A glutamate on one strand of the target, a multi-ubiquitin domain-containing protein from Actinomycetes, was the most distinctive residue of this site, lying close to a loop with three consecutive lysines. The binder was an antibody Fv, numbered here sequentially along each chain. All structures were computed, and every gain or loss in binding reflects a model's prediction of the interface, not a measurement.

Target sequence: MSNTISADQADSRAASAGKPQRSYEIAVNGELSEVQNERMTFDQVVAIAYPVPPGPDTVYTVTFRGAKGRHHEGELAAGESVIVKKKGTAFDVTPTGKS

Starting Fv: VH: EVKLVESGEGLVKPGGSLKLSCAASGFTLSSSSMSWVRQTPEKRLDWVAYISFSGRSTYYADTVKGRFTISRDNARNTLYLQMSSLKSEDTAMYYCTRYVFGPEGWVMDVWGTGTTVTVSS VL: DIVMTQSQKFMSTSVGDRVSVTCKASQNVGDDLAWYQQKSGQSPKVVIYSASIRASGVPDRFTGSGSGTDFTLTISNVQSEDLAEYFCHQDDDDLETFGGGTKLEIK

In silico complex, binder last:
């Protein structure tokens, strides 16, 4: 959880410098979150779901729906990203065990 | 009971300004993103503007961009639409709407009763 | 903008019939489609969202189907209270759009 002033954590100074950053309403495991990145990576989504990892070797399955672009739904693999909408993109993050 | 009630109806000349209010009751406005949607005399529904639950992100239909400003006062549980440079094609019934989210998606589940804006010479 | 086309402006039916209202998106909107019912003198009310999910309190005679570009709202065993205008709506794009509406008339 970033500080209160910067729900736009990457650009809290940008609010004082003139231009507000856009934000996007997503759901992660049924919880509404407001993010400042239109492109959301596997690691970013996992970090929202599990800001304190269950363990250092945890493997995650991430699925999404309501994303922008060619693939509106599917599985988000490690190293991949999806483009989210102003609202409506949802992710499910499931720990699938240790490896 | 969840309710949305718009106010601020008016008859305005082209080029004029008007501010609409939307009072929310039965839920905390800060928990929901919101939109204004209008219905023209021909019954066409036009989405007008969107604001995120925090108020940090706003989006506008191209037809109103630069002329309309959506805002929220979460402490007063109230949504606003400031309209300026009004045109005859802005004549419509204006609804505020609440989005609900869940495992199945986002949807405008509550609409207000509407308030009429008439732009006429 | 994504254009939502409801090619049937008016449809007539009888109580007990099955009727289908169609909506075509100008590009793939996935399942980000909702159907709204508006009775005369009332605000719109959601009946289907996410293409196929019935909203709370909506009778199971209302069914949504389709994905991508071609969507259908089917009302089986039509009742007189189903007299309304029906609008499809997409929110796949940041700029949301509605179809032009289909007015269902009961003979």
């Amino acid at each position: 959880m970033s500080n209160t002033i910067s729900a736009d954590q990457a650009d809290s100074r940008a609010a004082s410098a003139g231009k507000p950053q856009r934000s996007y309403e997503i759901a992660v495991n049924g919880e509404l979150s407001e993010v400042q990145n239109e492109r959301m990576t596997f690691d970013q989504v996992v970090a929202i779901a599990y800001p304190v990892p269950p363990g250092p070797d945890t493997v995650y399955t991430v699925t999404f729906r309501g994303a922008k672009g060619r693939h509106h739904e599917g599985e988000l693999a490690a190293g991949e990203s999806v483009i989210v909408k102003k609202k409506g993109t949802a992710f499910d993050v499931t720990p699938t065990g240790k490896s | 009971e969840v309710k949305l009630v718009e106010s601020g109806e008016g008859l305005v000349k082209p080029g004029g300004s008007l501010k609409l209010s939307c009072a929310a009751s039965g839920f905390t406005l800060s928990s929901s993103s919101m939109s204004w949607v209008r219905q023209t005399p021909e019954k066409r529904l036009d989405w007008v503007a969107y604001i995120s639950f925090s108020g940090r992100s706003t989006y506008y239909a191209d037809t109103v961009k630069g002329r309309f400003t959506i805002s929220r006062d979460n402490a007063r549980n109230t949504l606003y639409l400031q309209m300026s440079s009004l045109k005859s094609e802005d004549t419509a019934m204006y609804y505020c709407t609440r989005y609900v989210f869940g495992p199945e998606g986002w949807v405008m589940d509550v609409w207000g009763t509407g308030t009429t804006v008439t732009v006429s010479s | 903008d994504i254009v939502m086309t409801q090619s049937q402006k008016f449809m007539s039916t009888s109580v007990g019939d099955r009727v289908s209202v169609t909506c075509k998106a100008s590009q793939n909107v996935g399942d980000d489609l909702a159907w709204y019912q508006q009775k005369s003198g009332q605000s719109p009310k959601v009946v289907i969202y996410s293409a196929s999910i019935r909203a709370s309190g909506v009778p199971d005679r209302f069914t949504g189907s389709g994905s991508g570009t071609d969507f259908t709202l089917t009302i089986s065993n039509v009742q007189s209270e189903d007299l309304a205008e029906y609008f499809c709506h997409q929110d796949d794009d940041d700029l949301e759009t509605f179809g032009g509406g289909t007015k269902l008339e009961i003979k």

That glutamate was Glu25. At the start it hydrogen-bonded to heavy Ser33, heavy Tyr50 and the backbone of heavy Phe53. The target's Lys85, Lys86 and Lys87 faced acidic light-chain residues, while heavy CDR3 covered the target's Ala27 and Leu32. Below, binder residues are marked heavy or light, and their unmarked partners belong to the target. Each trial was compared with the parent, the best design up to that point.

The first trial, with arginine in place of heavy Ser33 and tyrosine in place of light Asp94, was computed to be strongly unfavorable. The serine, in CDR1, had bonded to Glu25, while the aspartate, in CDR3, had formed a salt bridge with Lys68 and hydrogen bonds with Lys86. No reliable pose emerged, so crowding near Glu25 and loss of the acid both remained possible causes.

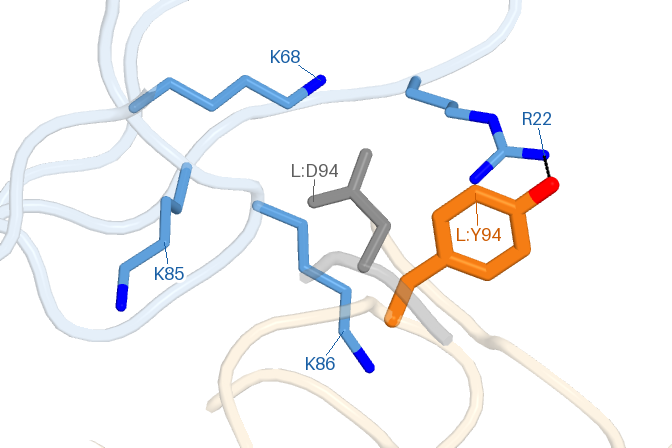
Tyrosine in place of light Asp94 near target Lys68, Lys85 and Lys86, with the old side chain gray, the new one orange and target residues blue. Dashes in these pictures mark polar contacts in a single prediction; the text goes by what most predictions agree on, which may be fewer bonds.

Tyrosine in place of light Asp92, together with glutamate in place of light Asp94, was predicted to be beneficial. Light Asp92 had hydrogen-bonded to His72; the tyrosine lay against His72 and Lys68 and bonded to the Gly69 backbone. The glutamate kept the Lys68 salt bridge and no longer sat close to the like-charged Glu38. Broader packing or reduced repulsion could have explained the gain, and both changes entered the parent.

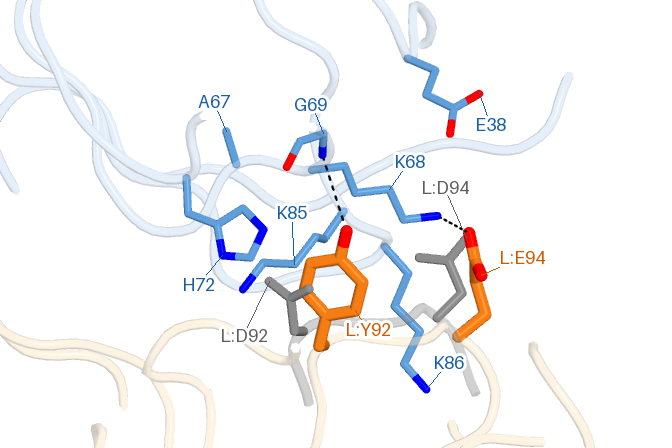
Tyrosine in place of light Asp92 and glutamate in place of light Asp94, with target Glu38, Lys68, Gly69, His72 and Lys86.

The calculation strongly disfavored glutamate in place of heavy Ser57 combined with tyrosine in place of light Asp32. The glutamate, in CDR2, preserved the serine's bond to the Ser23 backbone and added a salt bridge to Lys86. The tyrosine, in CDR1, traded a salt bridge with Lys85 for contacts with Arg65, Gly66 and Gly88. Heavy Ser52 lost its bond to Glu34, but the contacts did not readily explain so large a decline.

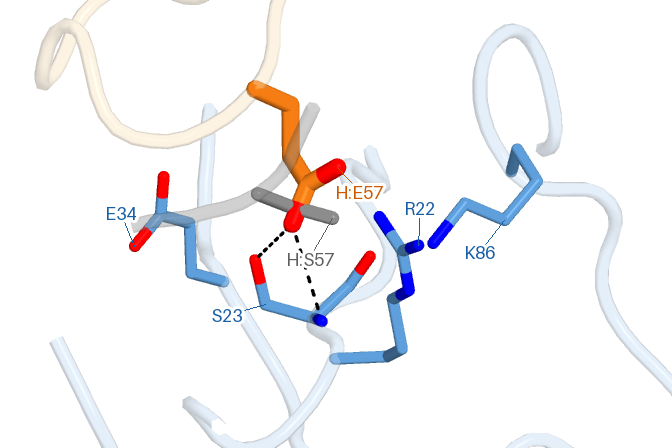
Glutamate in place of heavy Ser57, with target Arg22, Ser23, Glu34 and Lys86.

Glutamine in place of heavy Pro103 and lysine in place of light Asp32 were together predicted to be deleterious. The proline's backbone had bonded to Arg65, which the glutamine only grazed. The lysine bonded to the Gly88 backbone, but put a positive charge where an acid had paired with Lys85. A looser heavy CDR3 or the charge reversal may have been responsible.

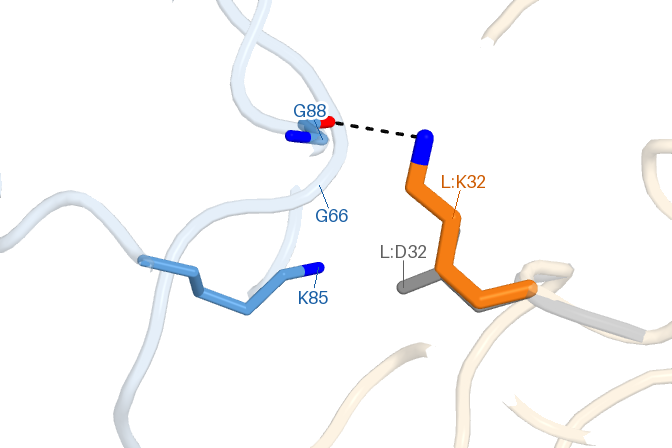
Lysine in place of light Asp32 near target Gly66, Lys85 and Gly88, with the old binder overlaid on the new pose.

Asparagine in place of heavy Ser57, leucine in place of heavy Tyr99 and tryptophan in place of light Tyr92 were computed to be highly unfavorable as a set. The original residues had touched Ser23, Lys87 and the Lys68–His72 stretch, respectively. Aromatic rings pack well along lysine side chains, and this variant removed one such ring and enlarged another. The model could not place it with confidence, leaving the cause open.

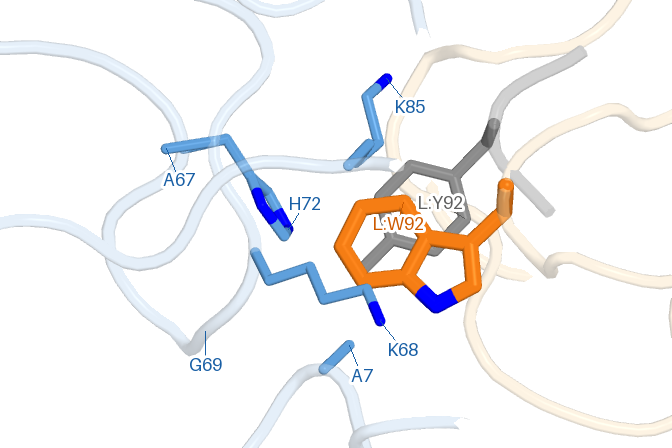
Tryptophan in place of light Tyr92, with target Ala67, Lys68, Gly69 and His72.

With alanine in place of heavy Ser57 and tyrosine in place of heavy Phe101, the effect was predicted to be neutral. The alanine still touched Ser23 but could not hydrogen-bond to it. The tyrosine added Ala27 to the phenylalanine's contacts with Gly30 and Leu32, while heavy Phe53 lost its Glu25 bond and its contact with Leu32. Gains and losses may have cancelled, and the parent stood.

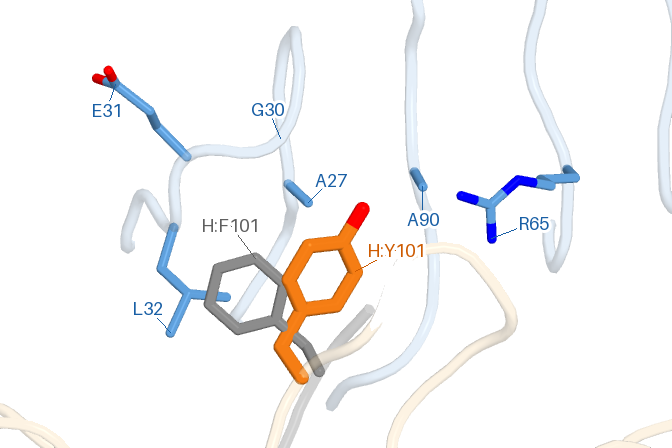
Tyrosine in place of heavy Phe101, with target Ala27, Gly30, Leu32 and Ala90.

The next trial put tyrosine in place of heavy Phe101, arginine in place of heavy Trp106 and asparagine in place of light Asp31, and was favored by the calculation. The tryptophan had covered Ile26, Ala27, Leu32, Lys87 and Gly88, whereas the arginine packed only against Gly88, with its charge near Lys87. The tyrosine now spread over Ala27, Leu32, Gly88 and Ala90 and bonded to the Gly88 backbone, perhaps using room the tryptophan had vacated. Light Asp31, which initially sat near the like-charged Glu73, had made no steady contact in the parent; the neutral asparagine hydrogen-bonded to that glutamate. All three changes were carried forward, their separate contributions unresolved.

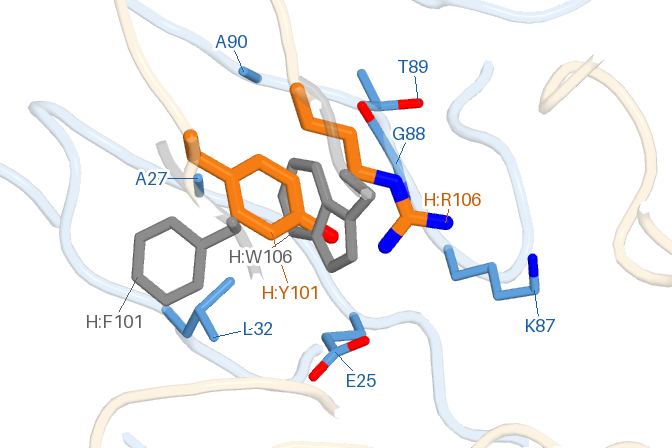
Tyrosine in place of heavy Phe101 and arginine in place of heavy Trp106, with target Ala27, Leu32, Lys87, Gly88 and Ala90.

A variant with asparagine in place of heavy Ser33, lysine in place of heavy Pro103 and tryptophan in place of heavy Glu104 was strongly disfavored by the calculation. The asparagine kept the bond to Glu25, but heavy Phe53 lost its hold there, possibly displaced by the larger side chain. The lysine touched target Asp92, and the backbone bond to Arg65 passed to the tryptophan, where the glutamate had hardly made contact.

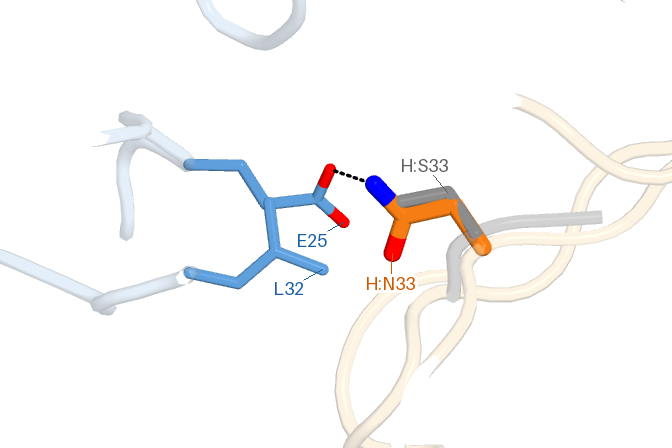
Asparagine in place of heavy Ser33, with target Glu25 and Leu32.

Lysine in place of both heavy Ser33 and heavy Ser52, with glutamine in place of heavy Glu104, was predicted to be severely deleterious. Heavy Ser33 had bonded to Glu25, heavy Ser52 had brushed Glu25 and Glu34, and heavy Glu104 had brushed Arg65. Lysines might seem natural partners for the target's acids, but no dependable pose resulted; long side chains may not have fitted where serines sat.

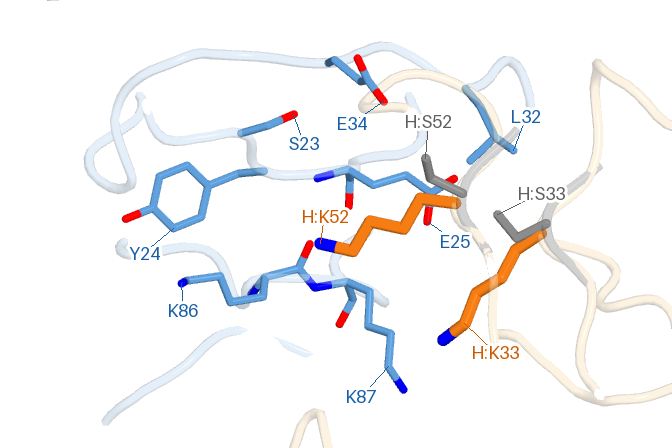
Lysine in place of heavy Ser33 and heavy Ser52, overlaid on the earlier pose near target Glu25, Glu34 and Lys87.

Arginine in place of heavy Tyr50, paired with glycine in place of light Tyr92, was computed to be very unfavorable. The heavy tyrosine, in CDR2, had bonded to Glu25 while resting against Lys87, and the light one had covered His72. An arginine might pair with Glu25 but would also confront Lys87, and glycine offers no side chain for packing. The pose was too uncertain to check either idea.

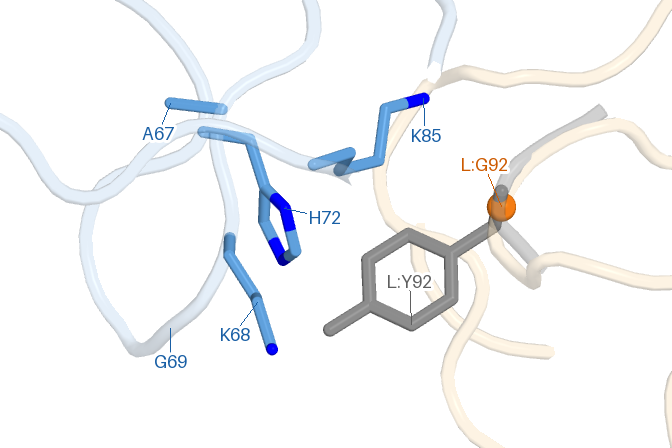
Glycine in place of light Tyr92, overlaid on the earlier pose near target Lys68, His72 and Lys85.

Arginine in place of heavy Tyr50, this time with glutamine in place of heavy Pro103 and threonine in place of light Glu94, was also strongly disfavored by the calculation. Besides the tyrosine spanning Glu25 and Lys87, it removed the proline at Arg65 and an acid that lightly touched Lys86 and Lys87. Again the model found no convincing arrangement.

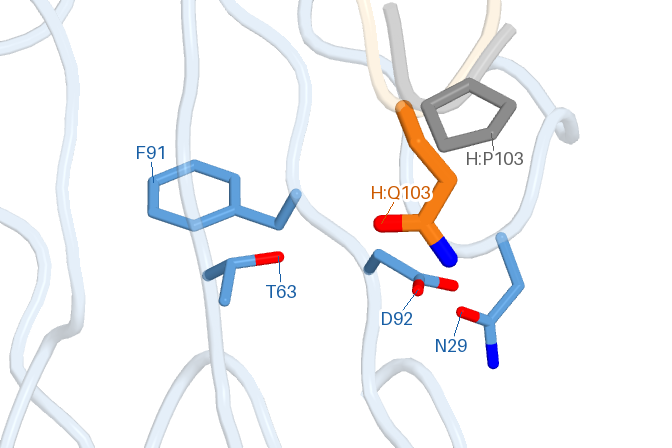
Glutamine in place of heavy Pro103, overlaid on the earlier pose near target Asn29, Thr63, Phe91 and Asp92.

Glutamine in place of heavy Tyr50, leucine in place of heavy Phe53 and tyrosine in place of heavy Pro103 were jointly predicted to be highly deleterious. Heavy Phe53, in CDR2, had lain across Glu25, Leu32, Ser33 and Glu34. Both it and heavy Tyr50 had bonded to Glu25, so the trial disturbed that site from two sides, as well as the Arg65 contact. No trustworthy pose remained.

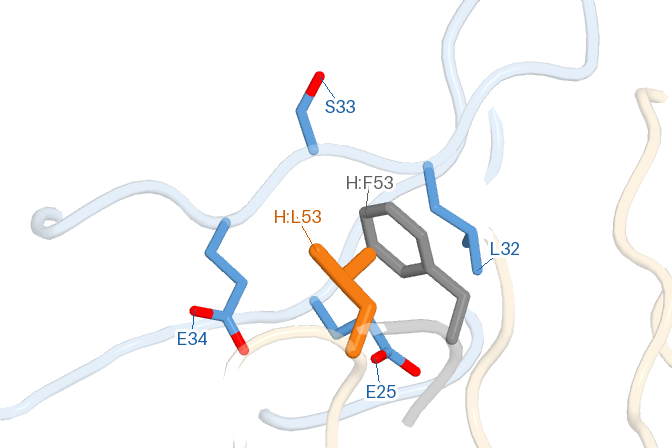
Leucine in place of heavy Phe53, with target Glu25, Leu32, Ser33 and Glu34.

The calculation heavily disfavored leucine in place of heavy Phe53 alongside aspartate in place of heavy Gly102. Leucine may cover the strand surface less well than a flat ring. The glycine had no steady target contact but could have allowed CDR3 a shape that aspartate resists. Without a reliable pose, neither explanation could be preferred.

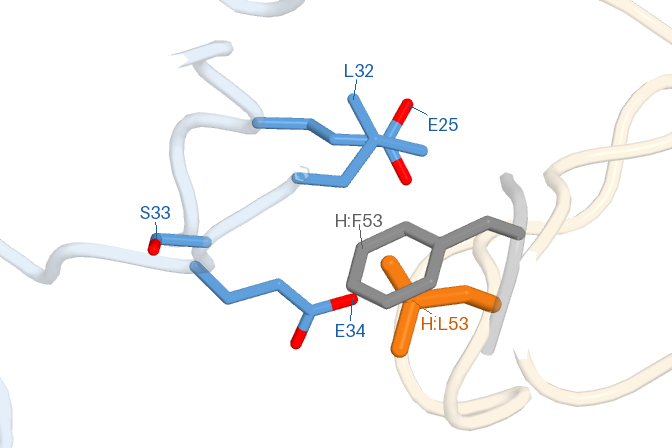
Target Glu25, Leu32, Ser33 and Glu34 around leucine in place of heavy Phe53.

Threonine in place of heavy Ser52, with methionine in place of light Asp32, was computed to be favorable, and both were retained. Where the serine had only skimmed the target, threonine packed against Glu25 and hydrogen-bonded to Glu34, keeping a hydroxyl while adding just a methyl group. The methionine gave up the Lys85 salt bridge and settled against Gly66 and His72. Light Asp91 also lost its bridge to Lys87, so closer packing apparently outweighed these ion pairs.

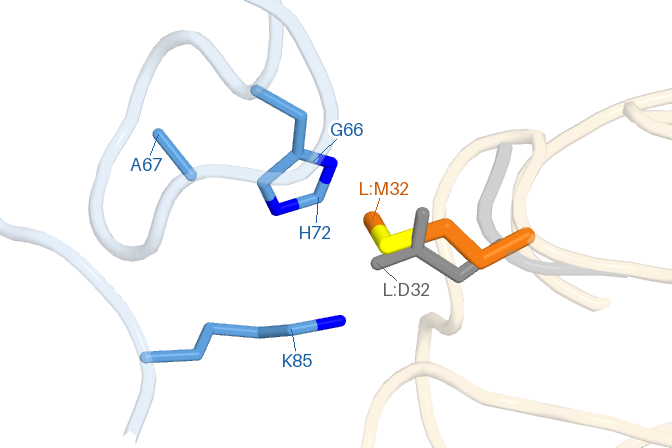
Methionine in place of light Asp32, with target Gly66, Ala67, His72 and Lys85.

Lysine in place of heavy Ser33 and glycine in place of light Glu94 made a pair predicted to be strongly deleterious. The serine had bonded to Glu25, and the glutamate's backbone to Lys87. Glycine could in principle keep that bond, but would add flexibility and remove a negative charge. The pose was unresolved, as in earlier trials with a long basic residue at heavy 33.

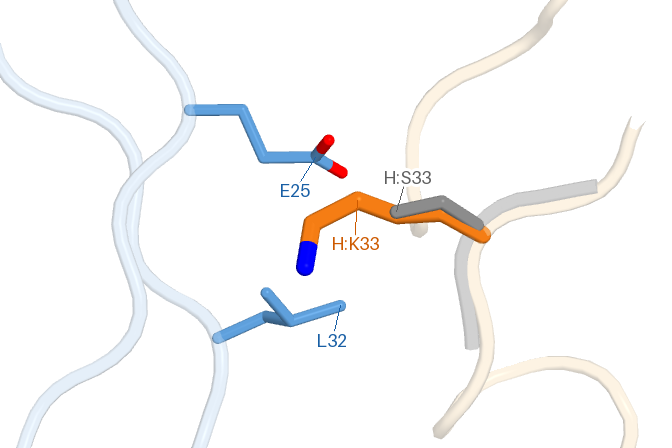
Lysine in place of heavy Ser33, overlaid on the earlier pose near target Glu25 and Leu32.

Threonine in place of heavy Ser57 and aspartate in place of light Glu94 were together predicted to be neutral. The threonine, like the serine, stayed at the fringe near Ser23. The aspartate kept the backbone bond to Lys87 and added a salt bridge with Lys86, with no evident net benefit. The parent was unchanged.

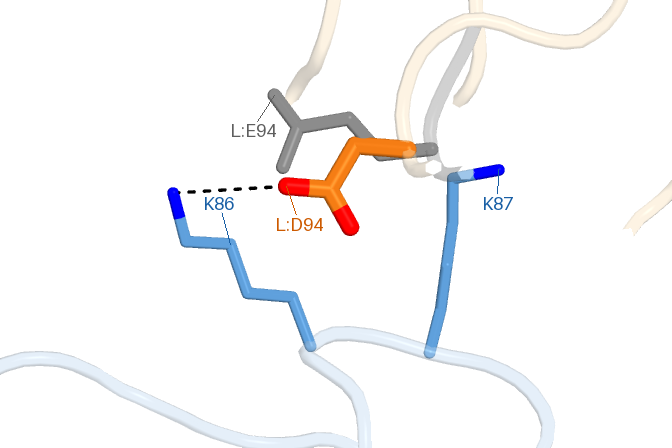
Aspartate in place of light Glu94, with target Lys86 and Lys87.

Glutamine in place of heavy Tyr50, combined with histidine in place of light Asn31, was computed to be strongly unfavorable. The histidine preserved the bond to Glu73, whereas the glutamine still touched Lys87 but no longer bonded to Glu25. Heavy Tyr101 and heavy Arg106 engaged Glu25 instead, apparently without compensating. This pointed to the loss of the tyrosine, although that change was never tested alone.

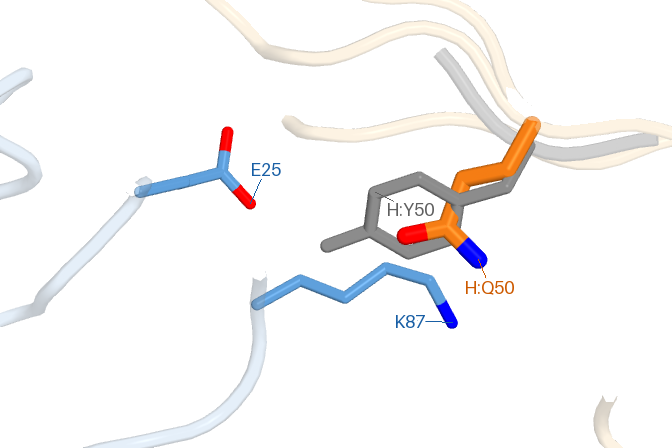
Glutamine in place of heavy Tyr50, with target Glu25 and Lys87.

The best design was therefore the one from the fourteenth trial. It differed from the start by heavy Thr52, Tyr101 and Arg106 and light Asn31, Met32, Tyr92 and Glu94. Its interface was confidently modelled and predicted to be far better than the original.

Final Fv: VH: EVKLVESGEGLVKPGGSLKLSCAASGFTLSSSSMSWVRQTPEKRLDWVAYITFSGRSTYYADTVKGRFTISRDNARNTLYLQMSSLKSEDTAMYYCTRYVYGPEGRVMDVWGTGTTVTVSS VL: DIVMTQSQKFMSTSVGDRVSVTCKASQNVGNMLAWYQQKSGQSPKVVIYSASIRASGVPDRFTGSGSGTDFTLTISNVQSEDLAEYFCHQDYDELETFGGGTKLEIK

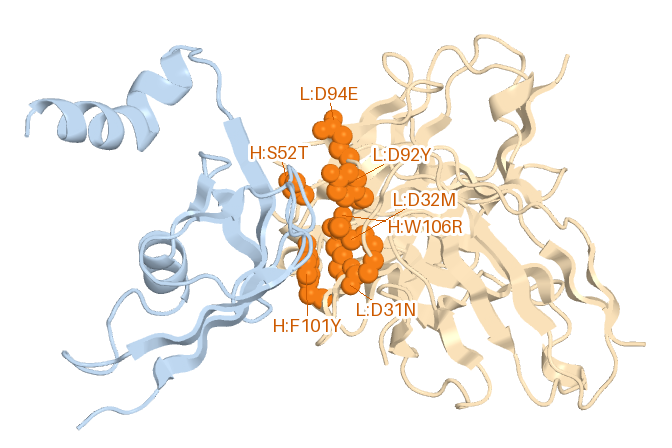
The final complex, with the target pale blue, the binder pale orange and side chains that differ from the start as orange spheres.

Since changes always came in groups, the preferences at single positions are inferences. Around target Glu25 and Glu34, the predictions favored small hydroxyl residues, serine at heavy 33 and threonine at heavy 52, with tyrosine at heavy 50 spanning Glu25 and Lys87 and phenylalanine at heavy 53 across the strands. They favored tyrosine at heavy 101 over Ala27 and Leu32, at least beside heavy Arg106, and proline at heavy 103 by Arg65. On the light chain, they favored a neutral hydrogen-bond donor at 31 for Glu73, methionine at 32 and tyrosine at 92 against His72, and either acid at 94 beside the lysine loop. Heavy 57 appeared to tolerate small residues.

The predictions argued against enlarging heavy 33, replacing heavy Tyr50, Phe53 or Pro103, and removing the acid at light 94. Above all, they discouraged putting long basic side chains at heavy 33, 50 or 52 simply to match Glu25: the favored designs met that glutamate with hydrogen bonds and close packing.